# A helical minibinder for a Corynebacterium LppP/LprE lipoprotein

A proline in a surface loop is the landmark of this site on the target, an LppP/LprE family lipoprotein from Corynebacterium. Acidic side chains and a phenylalanine lie nearby, and a 66-residue minibinder lays two helices across them.

Target sequence, possibly a single domain of the protein: MNHHTTTPRRKKIHSRALAVTTATLVALGGGAVATTATGGAQPAPAPAPEPAPAYPTPEEATQIAVDNVPPSEVDRAWSLNADTSSYDPNQRLSAILLDVEGGTGSSPQQVALFEHGTYIGTTLFEAHAYQHVERVSDSEIKVDYRYLLPGDANADPSGLATSHYILGPDGVVHHEGELPPEGEAPPV

Starting binder: MSIYEELRREIRKSFRKMFRKFERVLYELRKEGLISPETAKELREIKQEANKSYKRIQRILRRLEQ

Computed backbone of the complex, before any changes:
């Protein structure tokens, strides 16, 4: 039978995409001239160690989350005033809980997930109110989803669904547990 | 409502629907081992750029509304 090789892809020298930033150390030298003969020859200060590229701070990670998490159903931006209590980029899996600007307790929230300092997705396809996020382990985040049942006051939902999100060695986050009504977890 | 507000709403609805479908497909490909973690990372970067473009469109339309 006939075969055909693929179209030859010209050898590819792929340059970059190494966005390694160089740390720029600013010399703090003052320009004052001292004329005293006394030995001011102190050893040159040891240069500060060049830091490895650092993980994003909680504030930087929140900006990353706001830039990556798709819009909620309401016409309001995600707030930079986020709950970063479960964000620790030295651990494998972290979470940041976003609220919309000008929202109330019943307004949409969304959880952004991070592998170390890298955004990897959200816990739900659609935003959902009444969430509480906490770290369980280096690779596991728990989310409690409250939801209104008949007779509940809007500030006091009595329904509860608890989910666990576990980062596997394959780099895929696996979902276990229950989702709130109409909740749908993106990739497990 | 103005035509610009109506456009913003329709674009938001369409973007959310497209994004959700894309996320589901990406998940299935990763789950089946059909793309590498490196490829998935590249696709996340593309999603980030799409979200930035969406936000810029929304800002433009909101500005034209006023």
């Amino acid at each position: 039978m006939n075969h055909h090789t693929t179209t030859p892809r010209r050898k590819k020298i792929h340059s970059r995409a190494l966005a390694v930033t160089t740390a720029t150390l600013v010399a703090l030298g003052g320009g004052a001239v001292a004329t005293t003969a006394t030995g001011g020859a102190q050893p040159a200060p040891a240069p500060a160690p060049e830091p490895a590229p650092a993980y994003p701070t909680p504030e930087e990670a929140t900006q990353i989350a706001v830039d990556n998490v798709p819009p909620s159903e309401v016409d309001r931006a995600w707030s930079l005033n986020a709950d970063t209590s479960s964000y620790d980029p030295n651990q494998r899996l972290s979470a940041i809980l976003l609220d919309v600007e000008g929202g109330t307790g019943s307004s949409p929230q969304q959880v952004a997930l991070f592998e170390h300092g890298t955004y990897i997705g959200t816990t739900l396809f659609e935003a959902h109110a009444y969430q509480h996020v906490e770290r369980v382990s280096d690779s596991e985040i728990k989310v409690d989803y409250r939801y209104l049942l008949p007779g509940d006051a809007n500030a006091d939902p009595s329904g509860l669904a608890t989910s666990h999100y576990i980062l596997g060695p394959d780099g895929v986050v696996h979902h276990e547990g229950e989702l709130p009504p109409e909740g749908e977890a993106p990739p497990v | 409502m103005s035509i610009y507000e109506e456009l913003r709403r329709e674009i938001r609805k369409s973007f959310r629907k497209m994004f959700r479908k894309f996320e589901r497909v990406l998940y299935e490909l990763r789950k089946e081992g059909l793309i590498s973690p490196e490829t998935a990372k590249e696709l996340r970067e593309i999603k980030q750029e799409a979200n930035k473009s969406y936000k810029r469109i929304q800002r433009i339309l909101r500005r034209l509304e006023q």

All structures here, and all verdicts on whether binding rises, falls or holds, are computed rather than measured. Each step edits the reference, the best design so far, and is compared with it. Target residues, such as that proline, target P71, are labelled throughout; all others belong to the binder.

## The target's D75 and the margins of the site

Step 1 combines R12D and R62K, and predicted affinity is much lower. In the reference, R12 on helix 1 rests against target P71 and D75, and both it and R62 on helix 2 form salt bridges with that aspartate. The variant cannot be placed reliably on the target. Repulsion between the new carboxylate and target D75 is a likely cause, though the two edits are not separated.

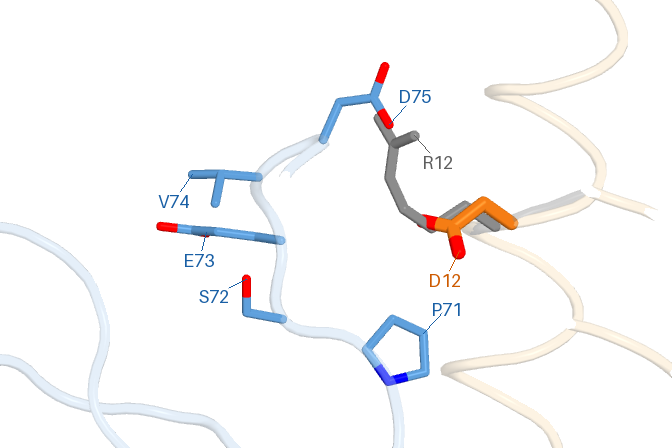
R12D laid onto the reference pose by target P71 to D75, with the old side chain gray, the new one orange and target residues blue. Throughout, dashed lines are the polar contacts of just the one model drawn; only those that persist from model to model count as bonds in the text.

With R30L in step 2, predicted affinity is lower. R30 on helix 1 only grazes target G171 and V172, yet the leucine variant has no dependable binding mode. So faint a contact does not explain the loss, although removing a positive charge may matter against an acidic surface.

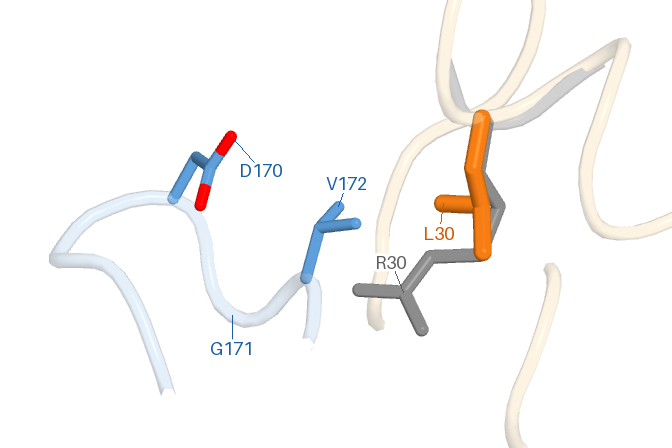
R30L laid onto the reference pose, near target D170, G171 and V172.

Step 3, Y4F with P37A, leaves predicted affinity about the same. Neither position 4 on helix 1 nor position 37 on helix 2 touches the target consistently, before or after. The binder shifts, giving R44 and K47 hydrogen bonds to the target backbone while R12 leaves target P71, with no net benefit. Neutral edits like these are not carried forward.

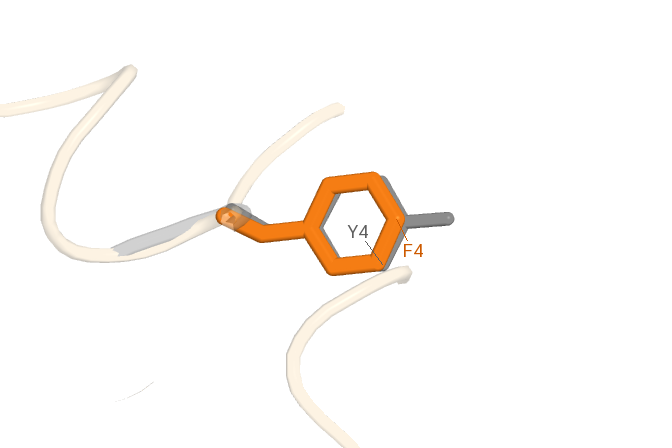
Y4F with the old binder laid onto the new pose and no target residue close enough to draw.

F15L, in step 4, makes no clear difference to predicted affinity. Leucine at this helix 1 position lies against target P71 as phenylalanine does, and R44 and K47 again pick up backbone hydrogen bonds as the pose moves. This contact with the proline apparently does not need an aromatic ring.

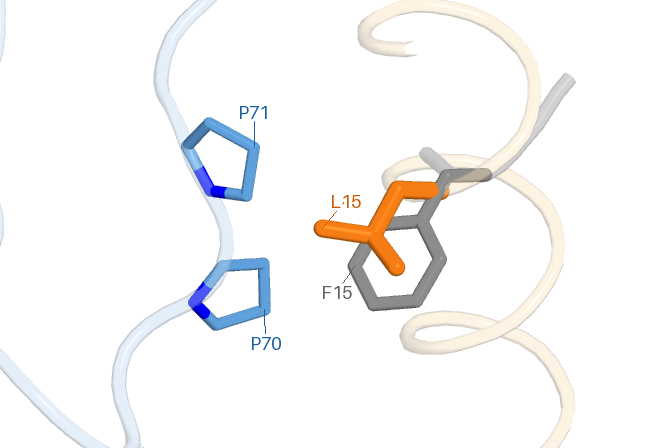
F15L beside target P70 and P71.

Step 5 pairs R12L with R62L and gives lower predicted affinity. Leucine cannot replace either arginine's salt bridge to target D75, and the variant's placement is uncertain. Together with step 1, this suggests that the aspartate calls for positive partners, with a neutral pair costing less than one that includes an acid.

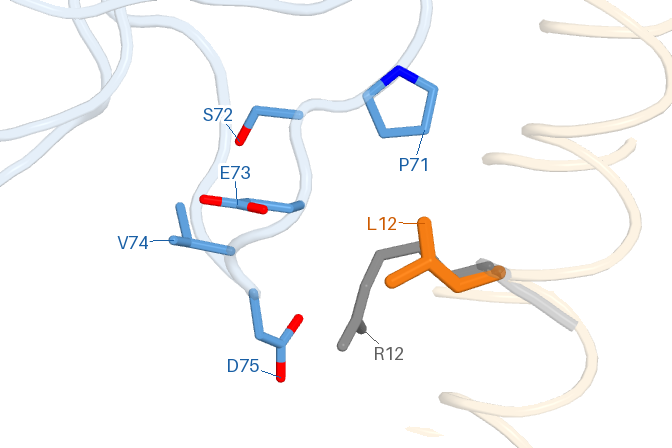
R12L laid onto the reference pose, next to target P71 to D75.

## The target's stretch from D67 to E73

In step 6, Y54D lowers predicted affinity. Y54 on helix 2 leans on target P71, a common pairing of aromatic and proline rings. No trustworthy pose emerges with aspartate, which probably leaves the proline less covered while adding negative charge near an acidic loop.

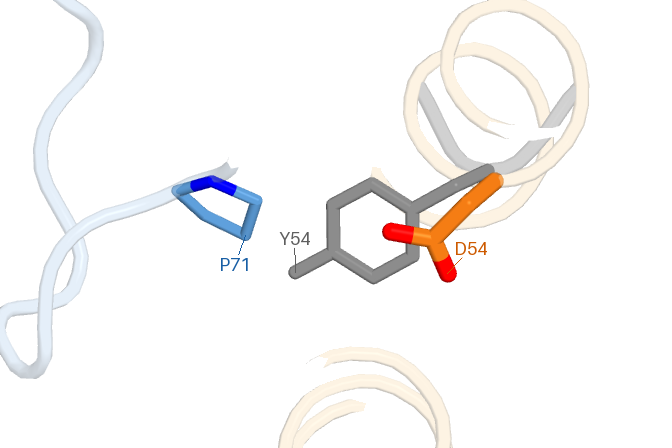
Y54D laid onto the reference pose, with target P71.

Step 7 makes the edit R16Y, and predicted affinity comes out lower. From helix 1, R16 runs along target P71, S72 and E73, donates a hydrogen bond to the proline's backbone and pairs with target E126. The variant's contacts cannot be assigned with confidence, but tyrosine plausibly lacks the charge and flexibility to do all these jobs.

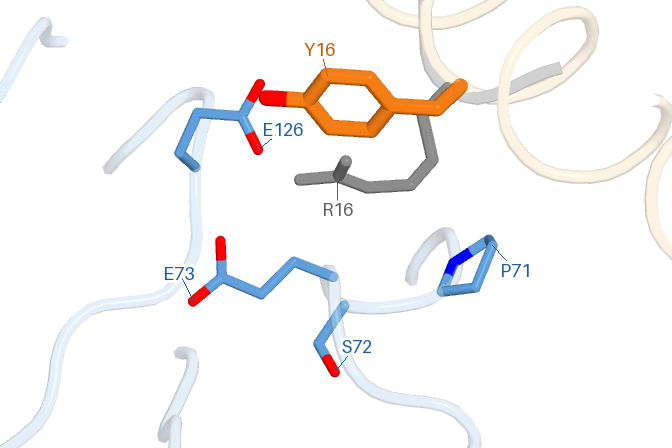
R16Y laid onto the reference pose, among target P71, S72, E73 and E126.

With N51L in step 8, predicted affinity is much higher. N51 on helix 2 hydrogen-bonds to the backbone of target D67 and V69, whereas leucine settles against target N68 and P70. Elsewhere, R12 comes off target P71 and K55 loses its salt bridge to target D67. Nonpolar packing seems worth more here than the polar bonds, perhaps because asparagine must give up water to make them. This variant becomes the reference.

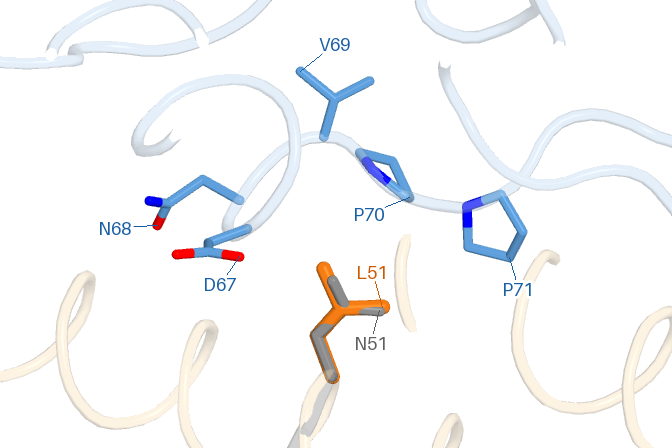
N51L near target D67 to P71, with the old binder laid onto the new pose.

Step 9 introduces Q48A, which gives higher predicted affinity. Q48, a helical turn from L51, presses on target N68, while alanine only brushes target D67 and N68. The binder moves, and R44 gains packing against target Y119 and I120 and a hydrogen bond to that tyrosine's backbone. The shorter side chain may let helix 2 seat better. Q48A joins N51L in the reference.

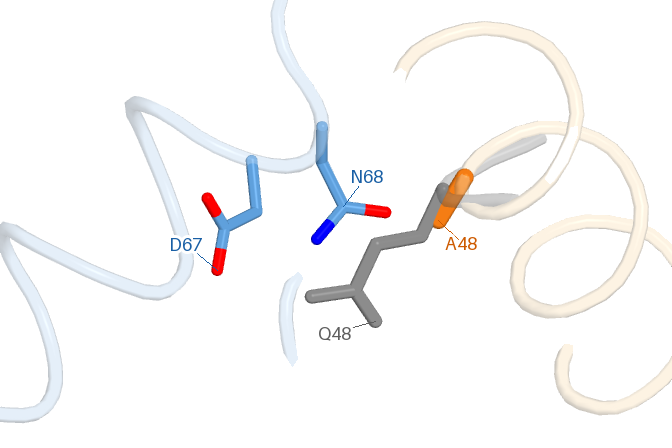
Q48A by target D67 and N68, with the old binder laid onto the new pose.

## The target's F125 patch and acidic residues

After R20K in step 10, predicted affinity is essentially unchanged. Lysine at this helix 1 position keeps the contact with target F125 and the salt bridge to target E126, and also reaches target E184. Meanwhile the pose shifts and R44 lets go of target Y119, so gain and loss may cancel. The reference keeps arginine.

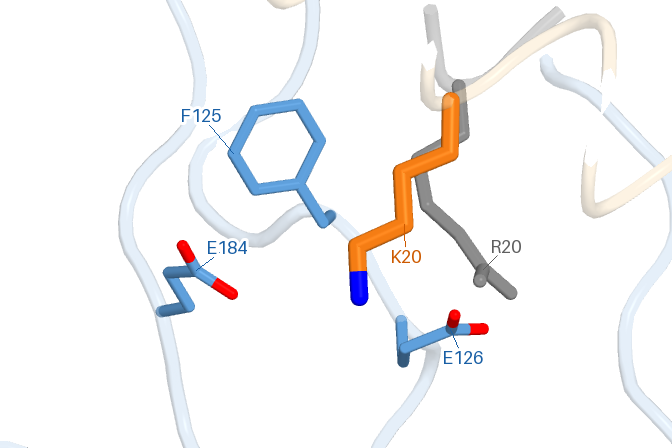
R20K with target F125, E126 and E184.

Step 11 combines R8E and R62P, for a lower predicted affinity. Both arginines pair with target D75 in the reference. Now E8 on helix 1 puts a like charge beside it, and P62 makes no lasting contact. As the binder moves, R12 and R16 lose their hydrogen bonds to the loop's backbone, which new contacts from R20 and E23 apparently do not offset. Proline may also distort helix 2, so the loss cannot be assigned to either edit alone.

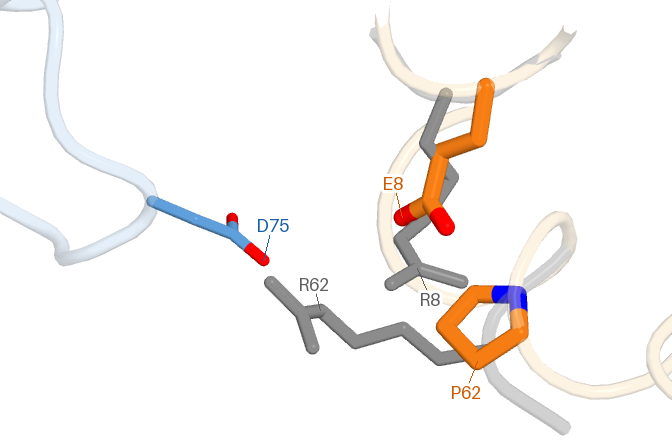
R8E and R62P around target D75, with the old binder laid onto the new pose.

E23W, in step 12, makes predicted affinity much lower. In the current reference, E23 on helix 1 sits against target P70. Tryptophan instead contacts target F125, P186 and P187 and hydrogen-bonds to the backbone of the last. In the shifted pose R12 and R20 gain contacts, but Y27 loses target P186 and R44 loses target Y119. The bulky ring may win its own contacts by unseating other parts of the binder.

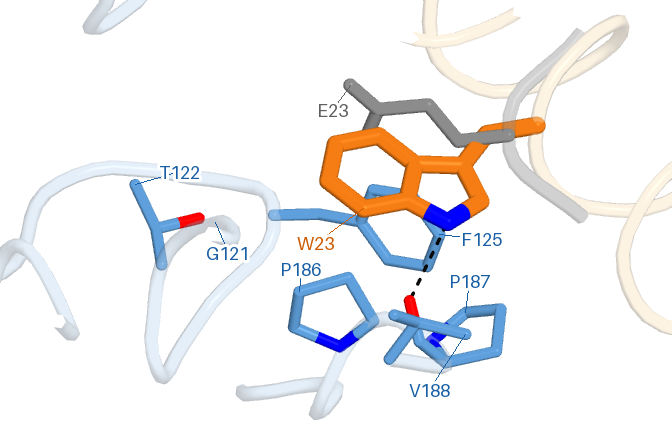
E23W near target F125, P186, P187 and V188, with the old binder laid onto the new pose.

Step 13 pairs E23M with K41N, and predicted affinity is higher. With some movement of the binder, methionine keeps the contact with target P70 and adds target F125 and P187. On helix 2, K41 rests on target T118, which asparagine hardly reaches. A flexible nonpolar chain plausibly fits among these rings better than charged glutamate or rigid tryptophan, but no variant separates E23M from K41N. Both enter the reference.

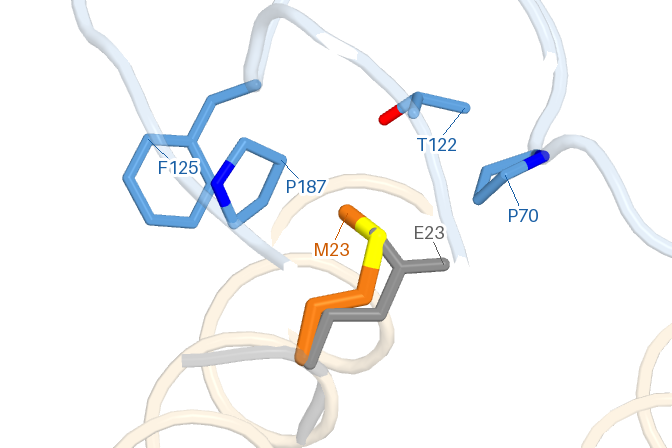
E23M among target P70, T122, F125 and P187, with the old binder laid onto the new pose.

## Along the two binder helices

In step 14, I11V leaves predicted affinity about level. Neither side chain at this helix 1 position has a stable contact with the target, so losing a little bulk probably goes unnoticed at the interface. The reference retains isoleucine.

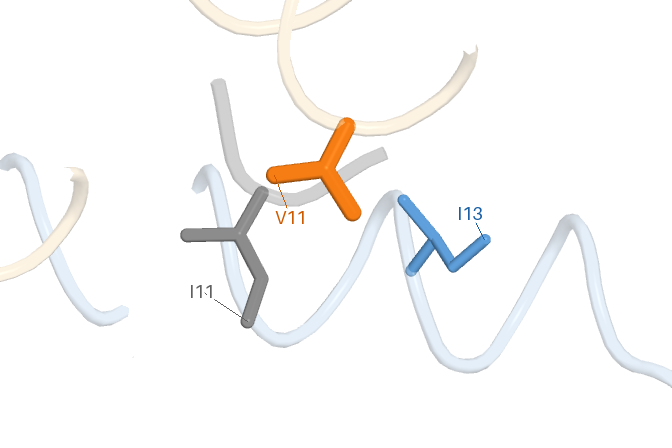
I11V, shown with target I13.

Step 15 makes the edit Y54W, and predicted affinity is far lower. Tryptophan still lies on target P71, but the arginines along the loop rearrange. R12 stops packing against target V74 and D75 and trades its backbone hydrogen bond at target E73 for bonds at target S72 and V74; R16 also bonds to the backbone of target S72. The larger ring may disturb the fit around the loop, though these exchanges hardly explain so large a drop.

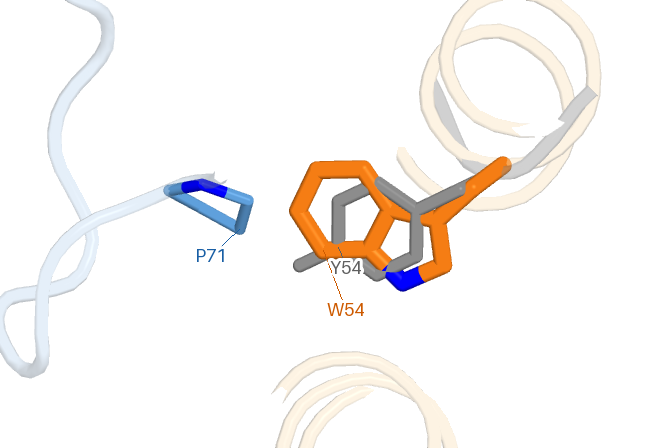
Y54W at target P71, with the old binder laid onto the new pose.

With R20K and V25T in step 16, predicted affinity stays roughly where it is. Lysine again holds target F125 and E126 and adds a salt bridge to target E184, while position 25 on helix 1 has no persistent target contact as either residue. R30 loses the hydrogen bond that it makes in the reference to the backbone of target G171. Neither edit is kept.

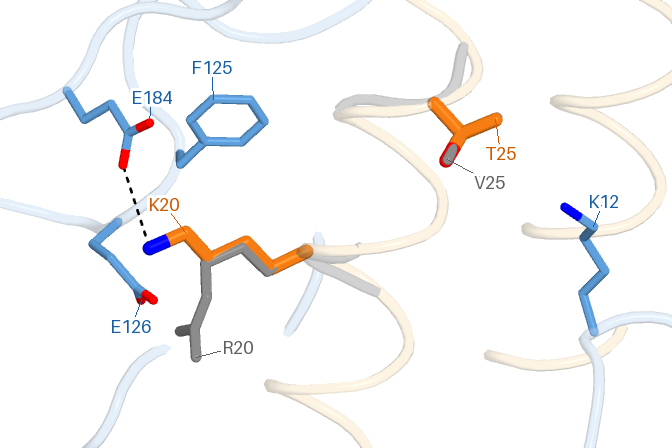
R20K and V25T with target K12, F125, E126 and E184, the old binder laid onto the new pose.

## The whole interface

The best design is the one from step 13, carrying E23M, K41N, Q48A and N51L. Its predicted affinity is much higher than that of the starting binder, and its interface is modelled with confidence.

Final binder: MSIYEELRREIRKSFRKMFRKFMRVLYELRKEGLISPETANELREIKAEALKSYKRIQRILRRLEQ

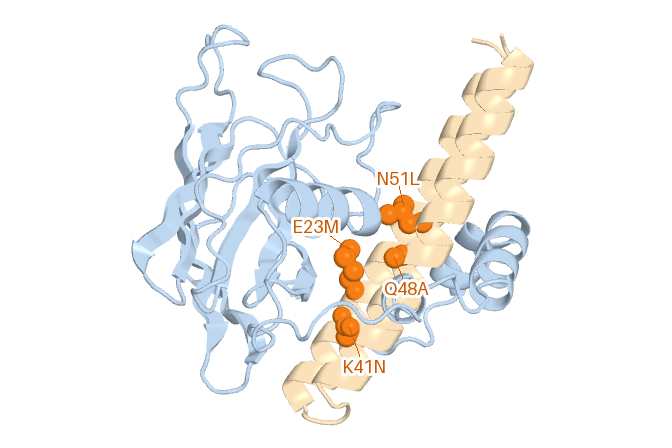
The final complex, with the target pale blue, the binder pale orange and the side chains that differ from the start as orange spheres.

The predictions favor a nonpolar center bordered by positive charge. In the center, they prefer leucine to asparagine at position 51, against target N68, and a small alanine at 48. F19 and Y54 cover target P71, and Y27 lies along target P186 to V188. Methionine at 23, favored in combination with K41N, spans target P70, F125 and P187.

Around this center, the models favor keeping R8, R12 and R62 at target D75, and R16 between the loop backbone and target E126. Position 20 accepts arginine or lysine, R24 pairs with target E184, and R30, R44, K47 and K55 donate hydrogen bonds to the target backbone. Positions 4, 11, 15, 25 and 37 tolerate the modest edits tried.

The predictions argue against acidic side chains facing target P71 to D75, against uncharged replacements for R16, R30 or the R12 and R62 pair, and against tryptophan at 23 or 54. On this surface, a side chain that fits appears to count for more than one that merely adds contacts.